# Side-chain swaps in a nanobody against the sulfurtransferase TusA

The target is the archaeal sulfurtransferase TusA.

Target sequence: MHKIDARGKVCPLPLFYTKKQIDGLKTGEEFEVLTDDVTARNAIPQWIKEHGHEIVRIEESGIDLKVTIRKH

Starting nanobody: QWQLVESGGGLVQAGGSLRLSCTASGFTVSTYNNGWYRQTAGNEREWVAFIDVDGDTLYADSVKGRFTISRDNAKNTVYLQMNSLKPEDTAVYYCATFVYRGGRLHLYWGQGTPVTVSS

Predicted starting complex, target first:
Amino acid sequence: MHKIDARGKVCPLPLFYTKKQIDGLKTGEEFEVLTDDVTARNAIPQWIKEHGHEIVRIEESGIDLKVTIRKH
Amino acid sequence: QWQLVESGGGLVQAGGSLRLSCTASGFTVSTYNNGWYRQTAGNEREWVAFIDVDGDTLYADSVKGRFTISRDNAKNTVYLQMNSLKPEDTAVYYCATFVYRGGRLHLYWGQGTPVTVSS
Repeated sequence: MHKIDARGKVCPLPLFYTKKQIDGLKTGEEFEVLTDDVTARNAIPQWIKEHGHEIVRIEESGIDLKVTIRKH
Repeated sequence: QWQLVESGGGLVQAGGSLRLSCTASGFTVSTYNNGWYRQTAGNEREWVAFIDVDGDTLYADSVKGRFTISRDNAKNTVYLQMNSLKPEDTAVYYCATFVYRGGRLHLYWGQGTPVTVSS
């Protein structure tokens, strides 16, 4: 499973990396993105849902958010 | 040596349009990711639009459908077309170039161009 560590990256980079990863995946494949940016914590799940993909799991630890995503 | 110069800002009525330009010198703008940000007094800079080296774009929710980022490589210039402007779009607009050195991100900024949208 692919893993993206986008901590320390400012908007829009965590969302940009998420989009690029999805573009390179096949349907059904999963990946994780880890972010500590306040805007990305809201933007990534929203973008994923808007584009028809699945959020498998969200894990929070302090300001860190790890989102597990499945491409549809 | 590296320079980004924004232009095209000004006063416009709500519902109007402006096109901002960001011309680079000392480097080729198309070899980097670029973005537009805006800032009001007393607040942090807010991301507006982004274009990567492949031409893929992203927009903040507040401007989707109204703003378009583009690039003219022959003029070494990044544009922001702003349509259906609202008073809340009033800000100083900055272009930025994303530069990675040794795994660290550095944003190179222009001087800014002020935009005022009146009702």

All structures and binding outcomes here are predictions from a computer model of the interface, not measurements.

## Round 1: aspartate 52 to glutamine, threonine 57 to serine

In a word, the prediction for these two CDR2 swaps is worse. In the starting design, Asp52 rests against the target's Phe16 and forms a salt bridge with its Lys20, while Thr57 only grazes the target's Lys19. The variant cannot be placed with confidence. Losing the charge opposite Lys20 is a plausible cause, though the swaps are not tested separately. The starting nanobody remains the working design.

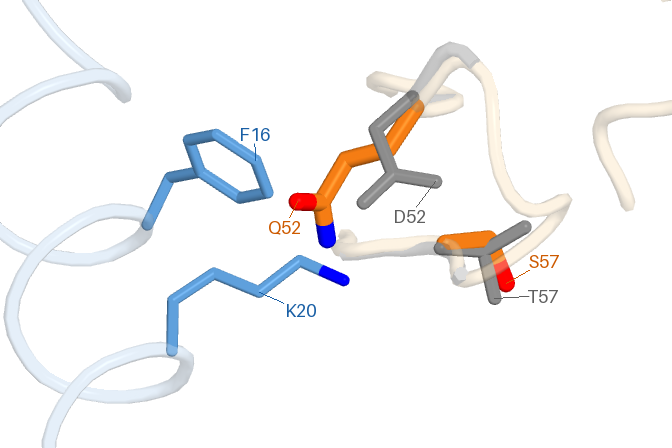
Aspartate 52 to glutamine and threonine 57 to serine, laid onto the earlier pose, with old side chains gray, new ones orange and the target's Phe16 and Lys20 blue. Throughout, dashed lines are the polar contacts of just the one model drawn; the description keeps to bonds found in a majority of the models.

## Round 2: phenylalanine 50 to serine, phenylalanine 98 to methionine

This variant is one to drop, as it is predicted to bind worse. The binder's Phe50 in CDR2 and Phe98 in CDR3 both lie against the target's Pro12 and Leu13, and Phe50 also reaches its Phe16. No reliable pose emerges without the two rings. Serine is small and polar and methionine is flexible, so together they probably cover this nonpolar patch less well.

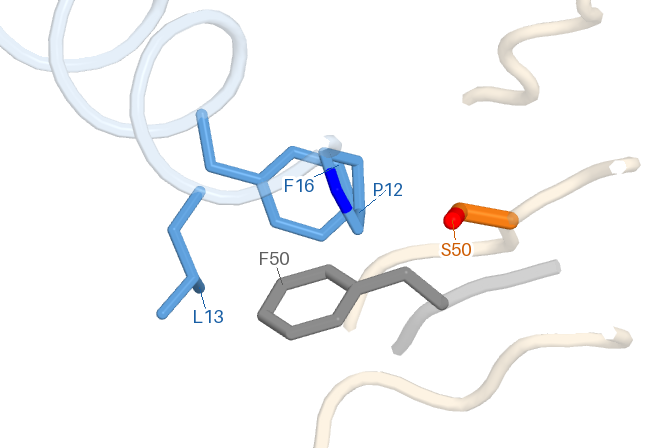
Phenylalanine 50 to serine, beside the target's Pro12, Leu13 and Phe16.

## Round 3: asparagine 33 to histidine

The histidine variant is expected to gain affinity, and it becomes the working design. In CDR1, Asn33 hardly reaches the target's Phe16, whereas His33 packs against it, probably because a larger, aromatic side chain suits that ring. Elsewhere, the binder's Asp56 gains a salt bridge to the target's Lys19, while the binder's Asp61 and Tyr100 lose their hydrogen bonds to the target's Gln46 and Tyr17.

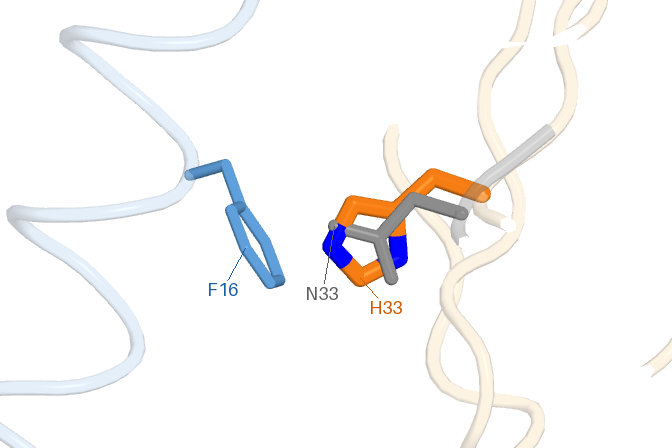
Asparagine 33 to histidine, beside the target's Phe16.

## Round 4: phenylalanine 98 to histidine

Histidine at this CDR3 position brings a large predicted loss of affinity. Phe98 leans on the target's Leu13 in the working design, but the variant has no dependable pose. Histidine keeps a flat ring while being smaller and more polar, which suggests that this site needs a hydrophobic surface. Phe98 stays.

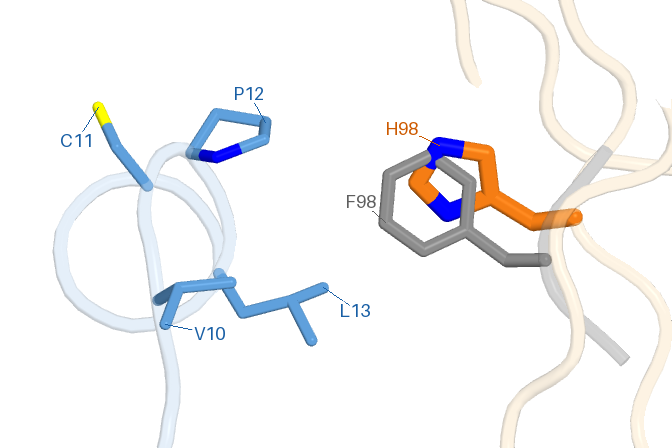
Phenylalanine 98 to histidine, with the target's Val10, Cys11, Pro12 and Leu13.

## Round 5: histidine 33 to aspartate, valine 53 to threonine

With these swaps, the modelled interaction loses strength against the working design, so neither is kept. Asp33 gives up the histidine's contact with the target's Phe16, and CDR2 position 53 makes no lasting contact as either residue. Salt bridges from the binder's Asp54, Asp56 and Lys64 also disappear, although its Asp56 gains contact with the target's Phe16 and its Tyr100 bonds to the target's Tyr17 again. The missing ring is the likelier culprit, but the pairing leaves that open.

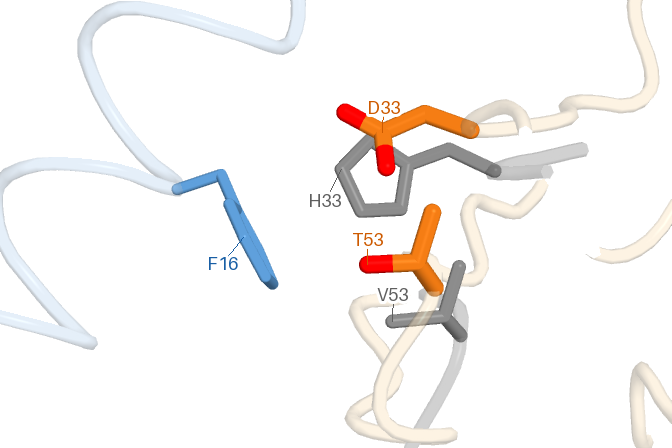
Histidine 33 to aspartate and valine 53 to threonine, with the target's Phe16.

## Round 6: histidine 33 to methionine, leucine 107 to valine

The one-word verdict on predicted binding is worse, and both swaps are set aside. Beforehand, the binder's His33 sits against the target's Phe16, and Leu107 in CDR3 brushes the target's Val10. The swaps remove a ring and shorten a nonpolar side chain, but the resulting pose is too uncertain to show which matters.

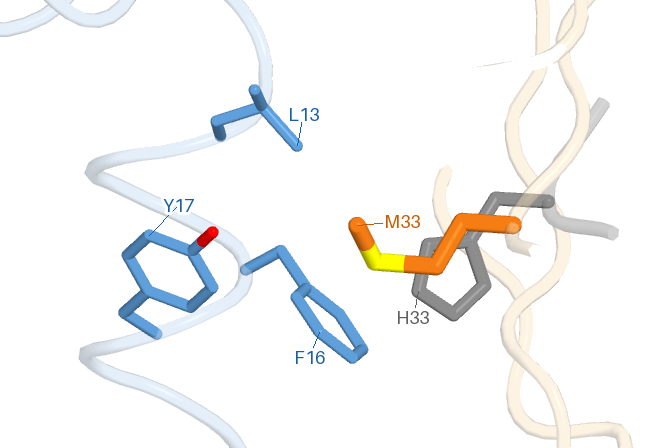
Histidine 33 to methionine, near the target's Leu13, Phe16 and Tyr17.

## Round 7: phenylalanine 50 to valine, phenylalanine 98 to tyrosine

This pair is dropped, with far worse predicted binding. In the working design, Phe50 spans the target's Pro12, Leu13 and Phe16, and Phe98 meets the same Leu13. The variant finds no convincing placement. Valine may be too short to cover the patch, and tyrosine may bring a hydroxyl into nonpolar surroundings; either or both could be responsible.

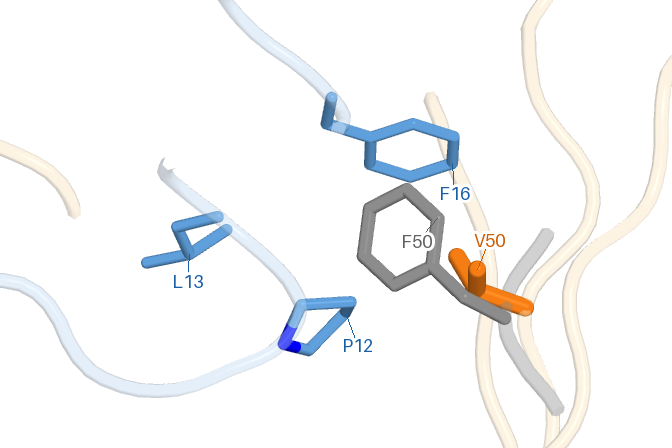
Phenylalanine 50 to valine, with the target's Pro12, Leu13 and Phe16.

## Round 8: tyrosine 100 to aspartate, leucine 105 to aspartate

This CDR3 variant is expected to gain a great deal of affinity, and both swaps join His33 in the working design. The binder's Tyr100 only skims the target's Lys9 and Tyr17, and Asp100 skims Lys9 alone. Position 105 changes more: the leucine lies on the target's Leu13, while the aspartate lies along its Lys9 and Val10 and makes a backbone-to-backbone hydrogen bond with its Gly8.

Other contacts rearrange. His33 moves from the target's Phe16 to its Leu13, while the binder's Asp56 and Phe98 pick up the target's Phe16 and Val10, respectively. Salt bridges from the binder's Asp54 to the target's Lys20 and from Asp56 to the target's Lys19 are lost. A more acidic CDR3 may settle better against the loop carrying Lys9, but neither swap can take the credit alone.

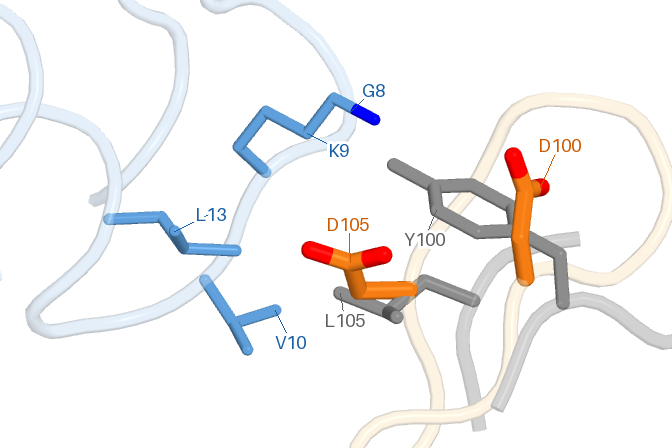
Leucine 105 to aspartate and tyrosine 100 to aspartate, with the old binder laid onto the new pose beside the target's Gly8, Lys9, Val10 and Leu13.

## Round 9: leucine 58 to valine

Valine here leads to a large loss of predicted affinity and is not kept. Leu58 in CDR2 touches Leu15, Phe16 and Lys19 on the target's helix, whereas Val58 reaches only Phe16. Both side chains are hydrophobic, so the loss probably comes from valine's shorter reach.

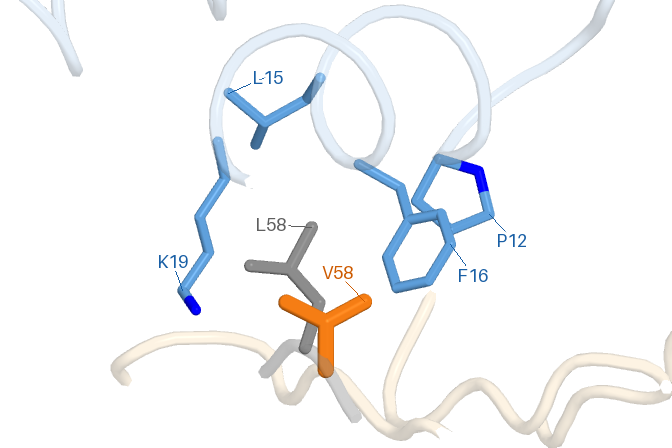
Leucine 58 to valine, with the target's Pro12, Leu15, Phe16 and Lys19.

## Round 10: aspartate 56 to isoleucine

The isoleucine variant's computed interaction is weaker than that of the working design. Asp56 in CDR2 both contacts the target's Phe16 and pairs with its Lys20. Ile56 preserves the packing but cannot form the salt bridge. Extra nonpolar surface apparently does not repay the lost charge pair, so Asp56 stays.

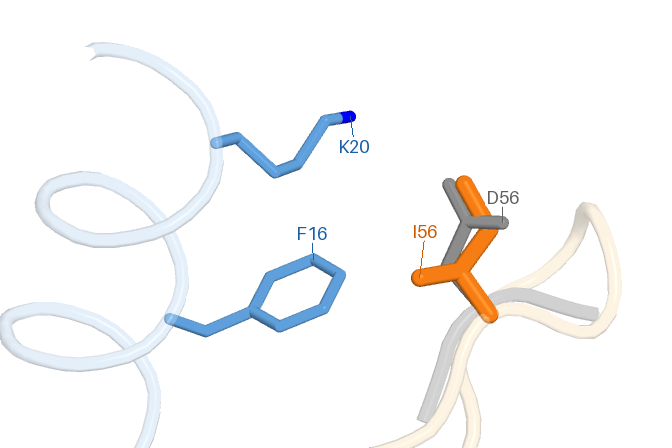
Aspartate 56 to isoleucine, beside the target's Phe16 and Lys20.

## Round 11: arginine 104 to asparagine

Summed up in a word, the forecast for asparagine is worse. Arg104 in CDR3 lies against the target's Gly8 and forms a salt bridge with its Asp36. The shorter, neutral Asn104 loses the bridge and scarcely meets Gly8. The binder's Asp105 also stops packing against the target's Lys9 and Val10, and His33 leaves the target's Leu13. The arginine may therefore help hold its loop in place, and it is retained.

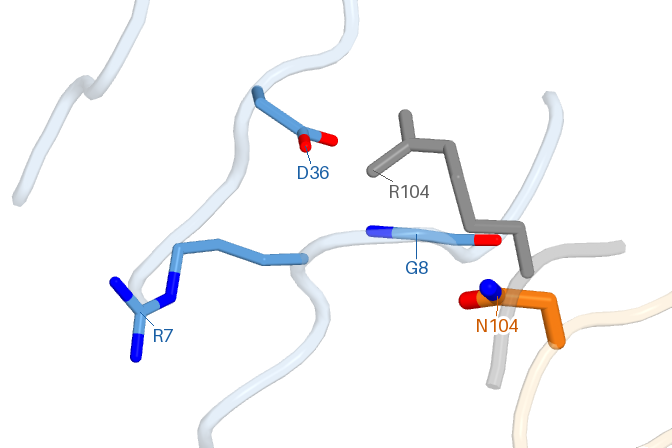
Arginine 104 to asparagine, with the target's Arg7, Gly8 and Asp36.

## Round 12: phenylalanine 98 to tyrosine

The tyrosine variant is discarded, since it is modelled to bind worse. Like Phe98, the binder's Tyr98 contacts the target's Val10, Pro12 and Leu13, and it adds a hydrogen bond to the backbone of the target's Cys11. The binder's Leu58 also gains contact with Pro12, and its Asp105 forms a salt bridge with the target's Lys9. These gains do not explain the decline. One possibility is that burying the hydroxyl costs more than its bond returns.

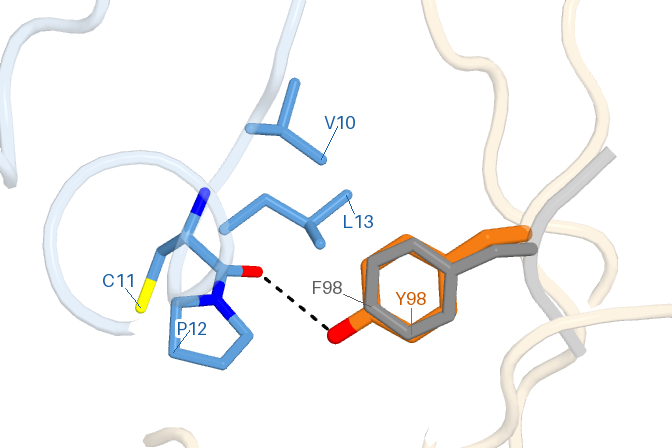
Phenylalanine 98 to tyrosine, beside the target's Val10, Cys11, Pro12 and Leu13.

## Round 13: phenylalanine 50 to tryptophan, leucine 58 to phenylalanine

This CDR2 variant is expected to lose much of its affinity and is not carried forward. The binder's Trp50 keeps the target's Pro12 but loses its Leu13 and Phe16. The binder's Phe58 keeps the target's Leu15 and Lys19 but trades Phe16 for the target's Trp47. The pose shifts, and despite new salt bridges to the target's Lys19 and Glu50, the binder's Phe98 comes off Pro12. Together, the larger rings seem too bulky for the earlier fit.

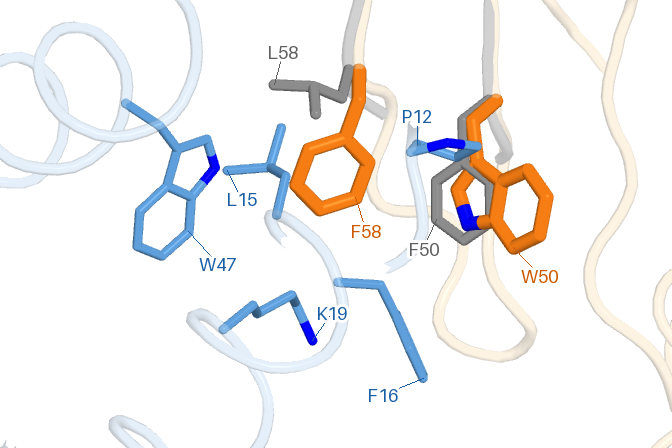
Leucine 58 to phenylalanine and phenylalanine 50 to tryptophan, with the old binder laid onto the new pose beside the target's Pro12, Leu15, Phe16, Lys19 and Trp47.

## Round 14: phenylalanine 50 to leucine, arginine 104 to isoleucine

These swaps give a steep predicted fall in affinity, leaving the working design unchanged. The binder's Leu50 still touches the target's Pro12, Leu13 and Phe16, though without a broad aromatic face. Ile104 loses the arginine's bridge to the target's Asp36 and only grazes its Gly8. New salt bridges from the binder's Asp100 and Asp105 to the target's Lys9 do not compensate. Round 11 suggests that losing the arginine contributes, while the leucine's share is unknown.

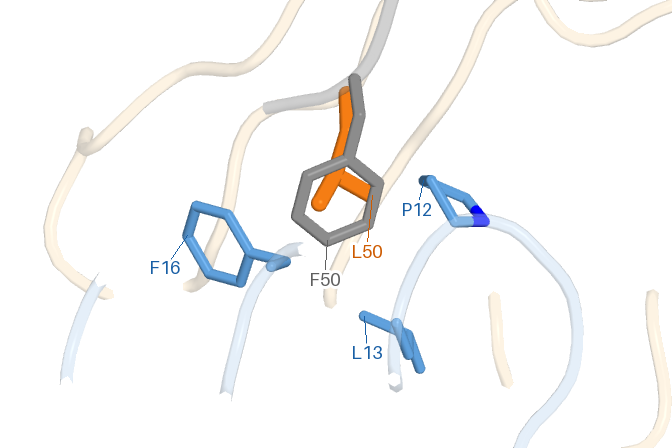
Phenylalanine 50 to leucine, with the target's Pro12, Leu13 and Phe16.

## Round 15: aspartate 52 to valine

With valine, the predicted interaction loses strength against the working design. The binder's Val52 maintains contact with the target's Phe16 but gives up the salt bridge to its Lys20. As in rounds 1 and 10, the result points to the value of an acid facing this lysine. Asp52 stays.

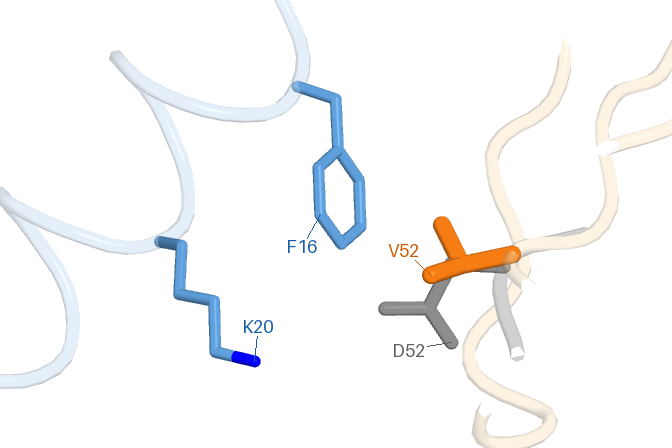
Aspartate 52 to valine, beside the target's Phe16 and Lys20.

## Round 16: leucine 107 to tryptophan

Put briefly, the prediction for tryptophan is far worse. Leu107 in CDR3 rests on the target's Val10, and Trp107 reaches its Leu13 as well, but the pose moves. The binder's Phe98 loses Val10, and its His33 slips from Leu13 to the target's Phe16. Although the binder's Asp54 regains its salt bridge, its Asp56 leaves Phe16 and approaches the like-charged Asp23 of the target. The big ring probably displaces better contacts than it makes, so Leu107 is retained.

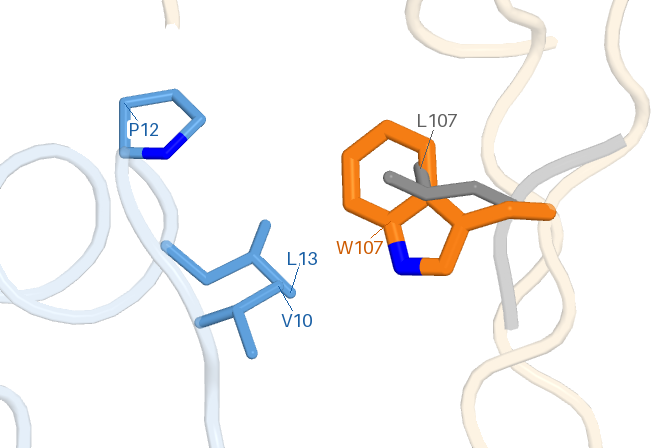
Leucine 107 to tryptophan, with the old binder laid onto the new pose beside the target's Val10, Pro12 and Leu13.

## Round 17: arginine 104 to threonine

Threonine is a swap to drop, with weaker predicted binding. The binder's Thr104 makes only glancing contact with the target's Gly8 and no bridge to its Asp36, although the binder's Asp100 gains one to the target's Lys9. Asparagine, isoleucine and threonine all lack arginine's length and positive charge, which this position appears to need.

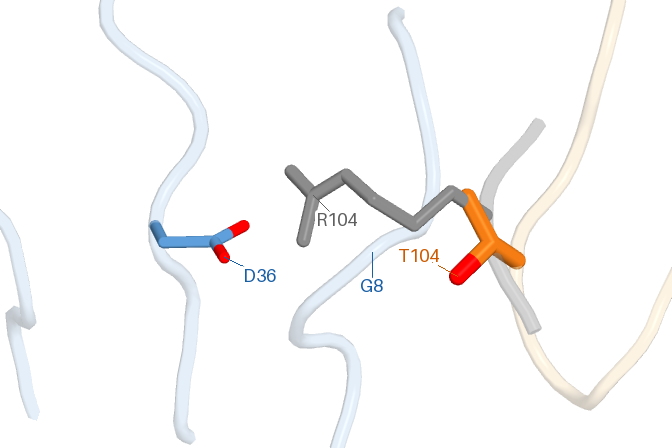
Arginine 104 to threonine, with the target's Gly8 and Asp36.

## Round 18: phenylalanine 50 to tyrosine, aspartate 105 to serine

This variant is expected to lose affinity sharply, and neither swap is kept. The binder's Tyr50 still contacts the target's Pro12, Leu13 and Phe16. Ser105 keeps the backbone bond to the target's Gly8 and contact with its Lys9 but loses its Val10, and the binder's His33 comes off Leu13. These modest changes hardly explain so large a fall. A hydroxyl on the nonpolar patch and a lost charge near Lys9 are both possible causes.

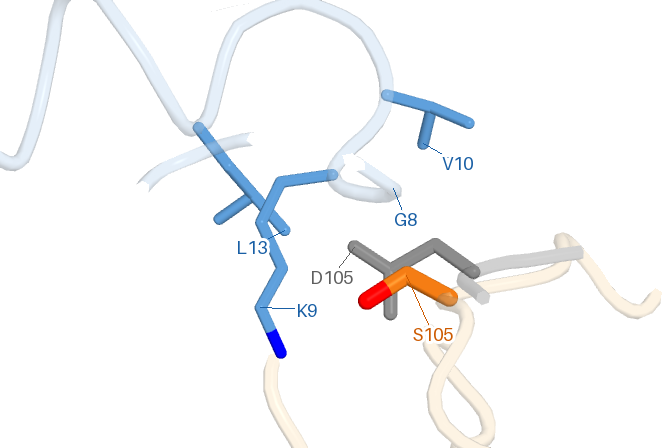
Aspartate 105 to serine, with the target's Gly8, Lys9, Val10 and Leu13.

## The resulting nanobody

The best design is the one from round 8, carrying asparagine 33 to histidine, tyrosine 100 to aspartate and leucine 105 to aspartate. It is predicted to bind far better than the start, with moderate confidence in the modelled interface.

Final sequence: QWQLVESGGGLVQAGGSLRLSCTASGFTVSTYHNGWYRQTAGNEREWVAFIDVDGDTLYADSVKGRFTISRDNAKNTVYLQMNSLKPEDTAVYYCATFVDRGGRDHLYWGQGTPVTVSS

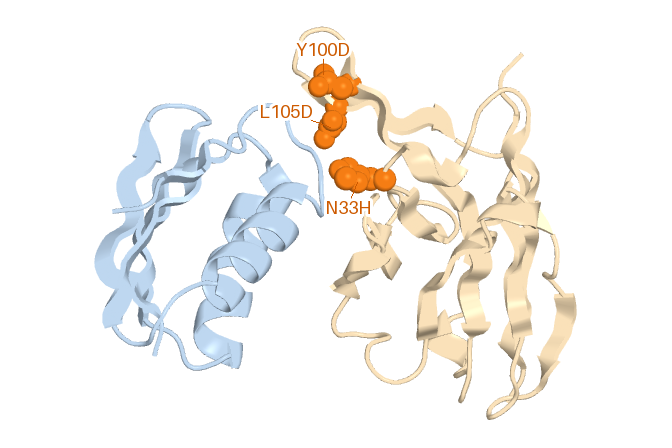
The final complex, with the target pale blue, the binder pale orange and the side chains that differ from the start as orange spheres.

## What TusA wants from a binder

The predictions favor a closely fitted nonpolar core over the target's Val10, Pro12, Leu13, Leu15 and Phe16. The binder supplies it with phenylalanines at 50 and 98 and leucines at 58 and 107, helped by histidine at 33. Its framework residues Tyr37 and Trp47, never varied, add a hydrogen bond to the backbone of the target's Cys11 and packing on Cys11 and Pro12, respectively.

Around that core, they favor complementary charges: aspartates at binder positions 52 and 56 for the target's Lys20, and arginine at 104 for its Asp36. Aspartates at 100 and 105 are favored as a pair, with the backbone of 105 bonded to the target's Gly8.

They argue against shortening the core side chains, enlarging them, making the phenylalanines more polar, or removing those charges. An added contact does not by itself improve predicted binding, especially when it disturbs the pose.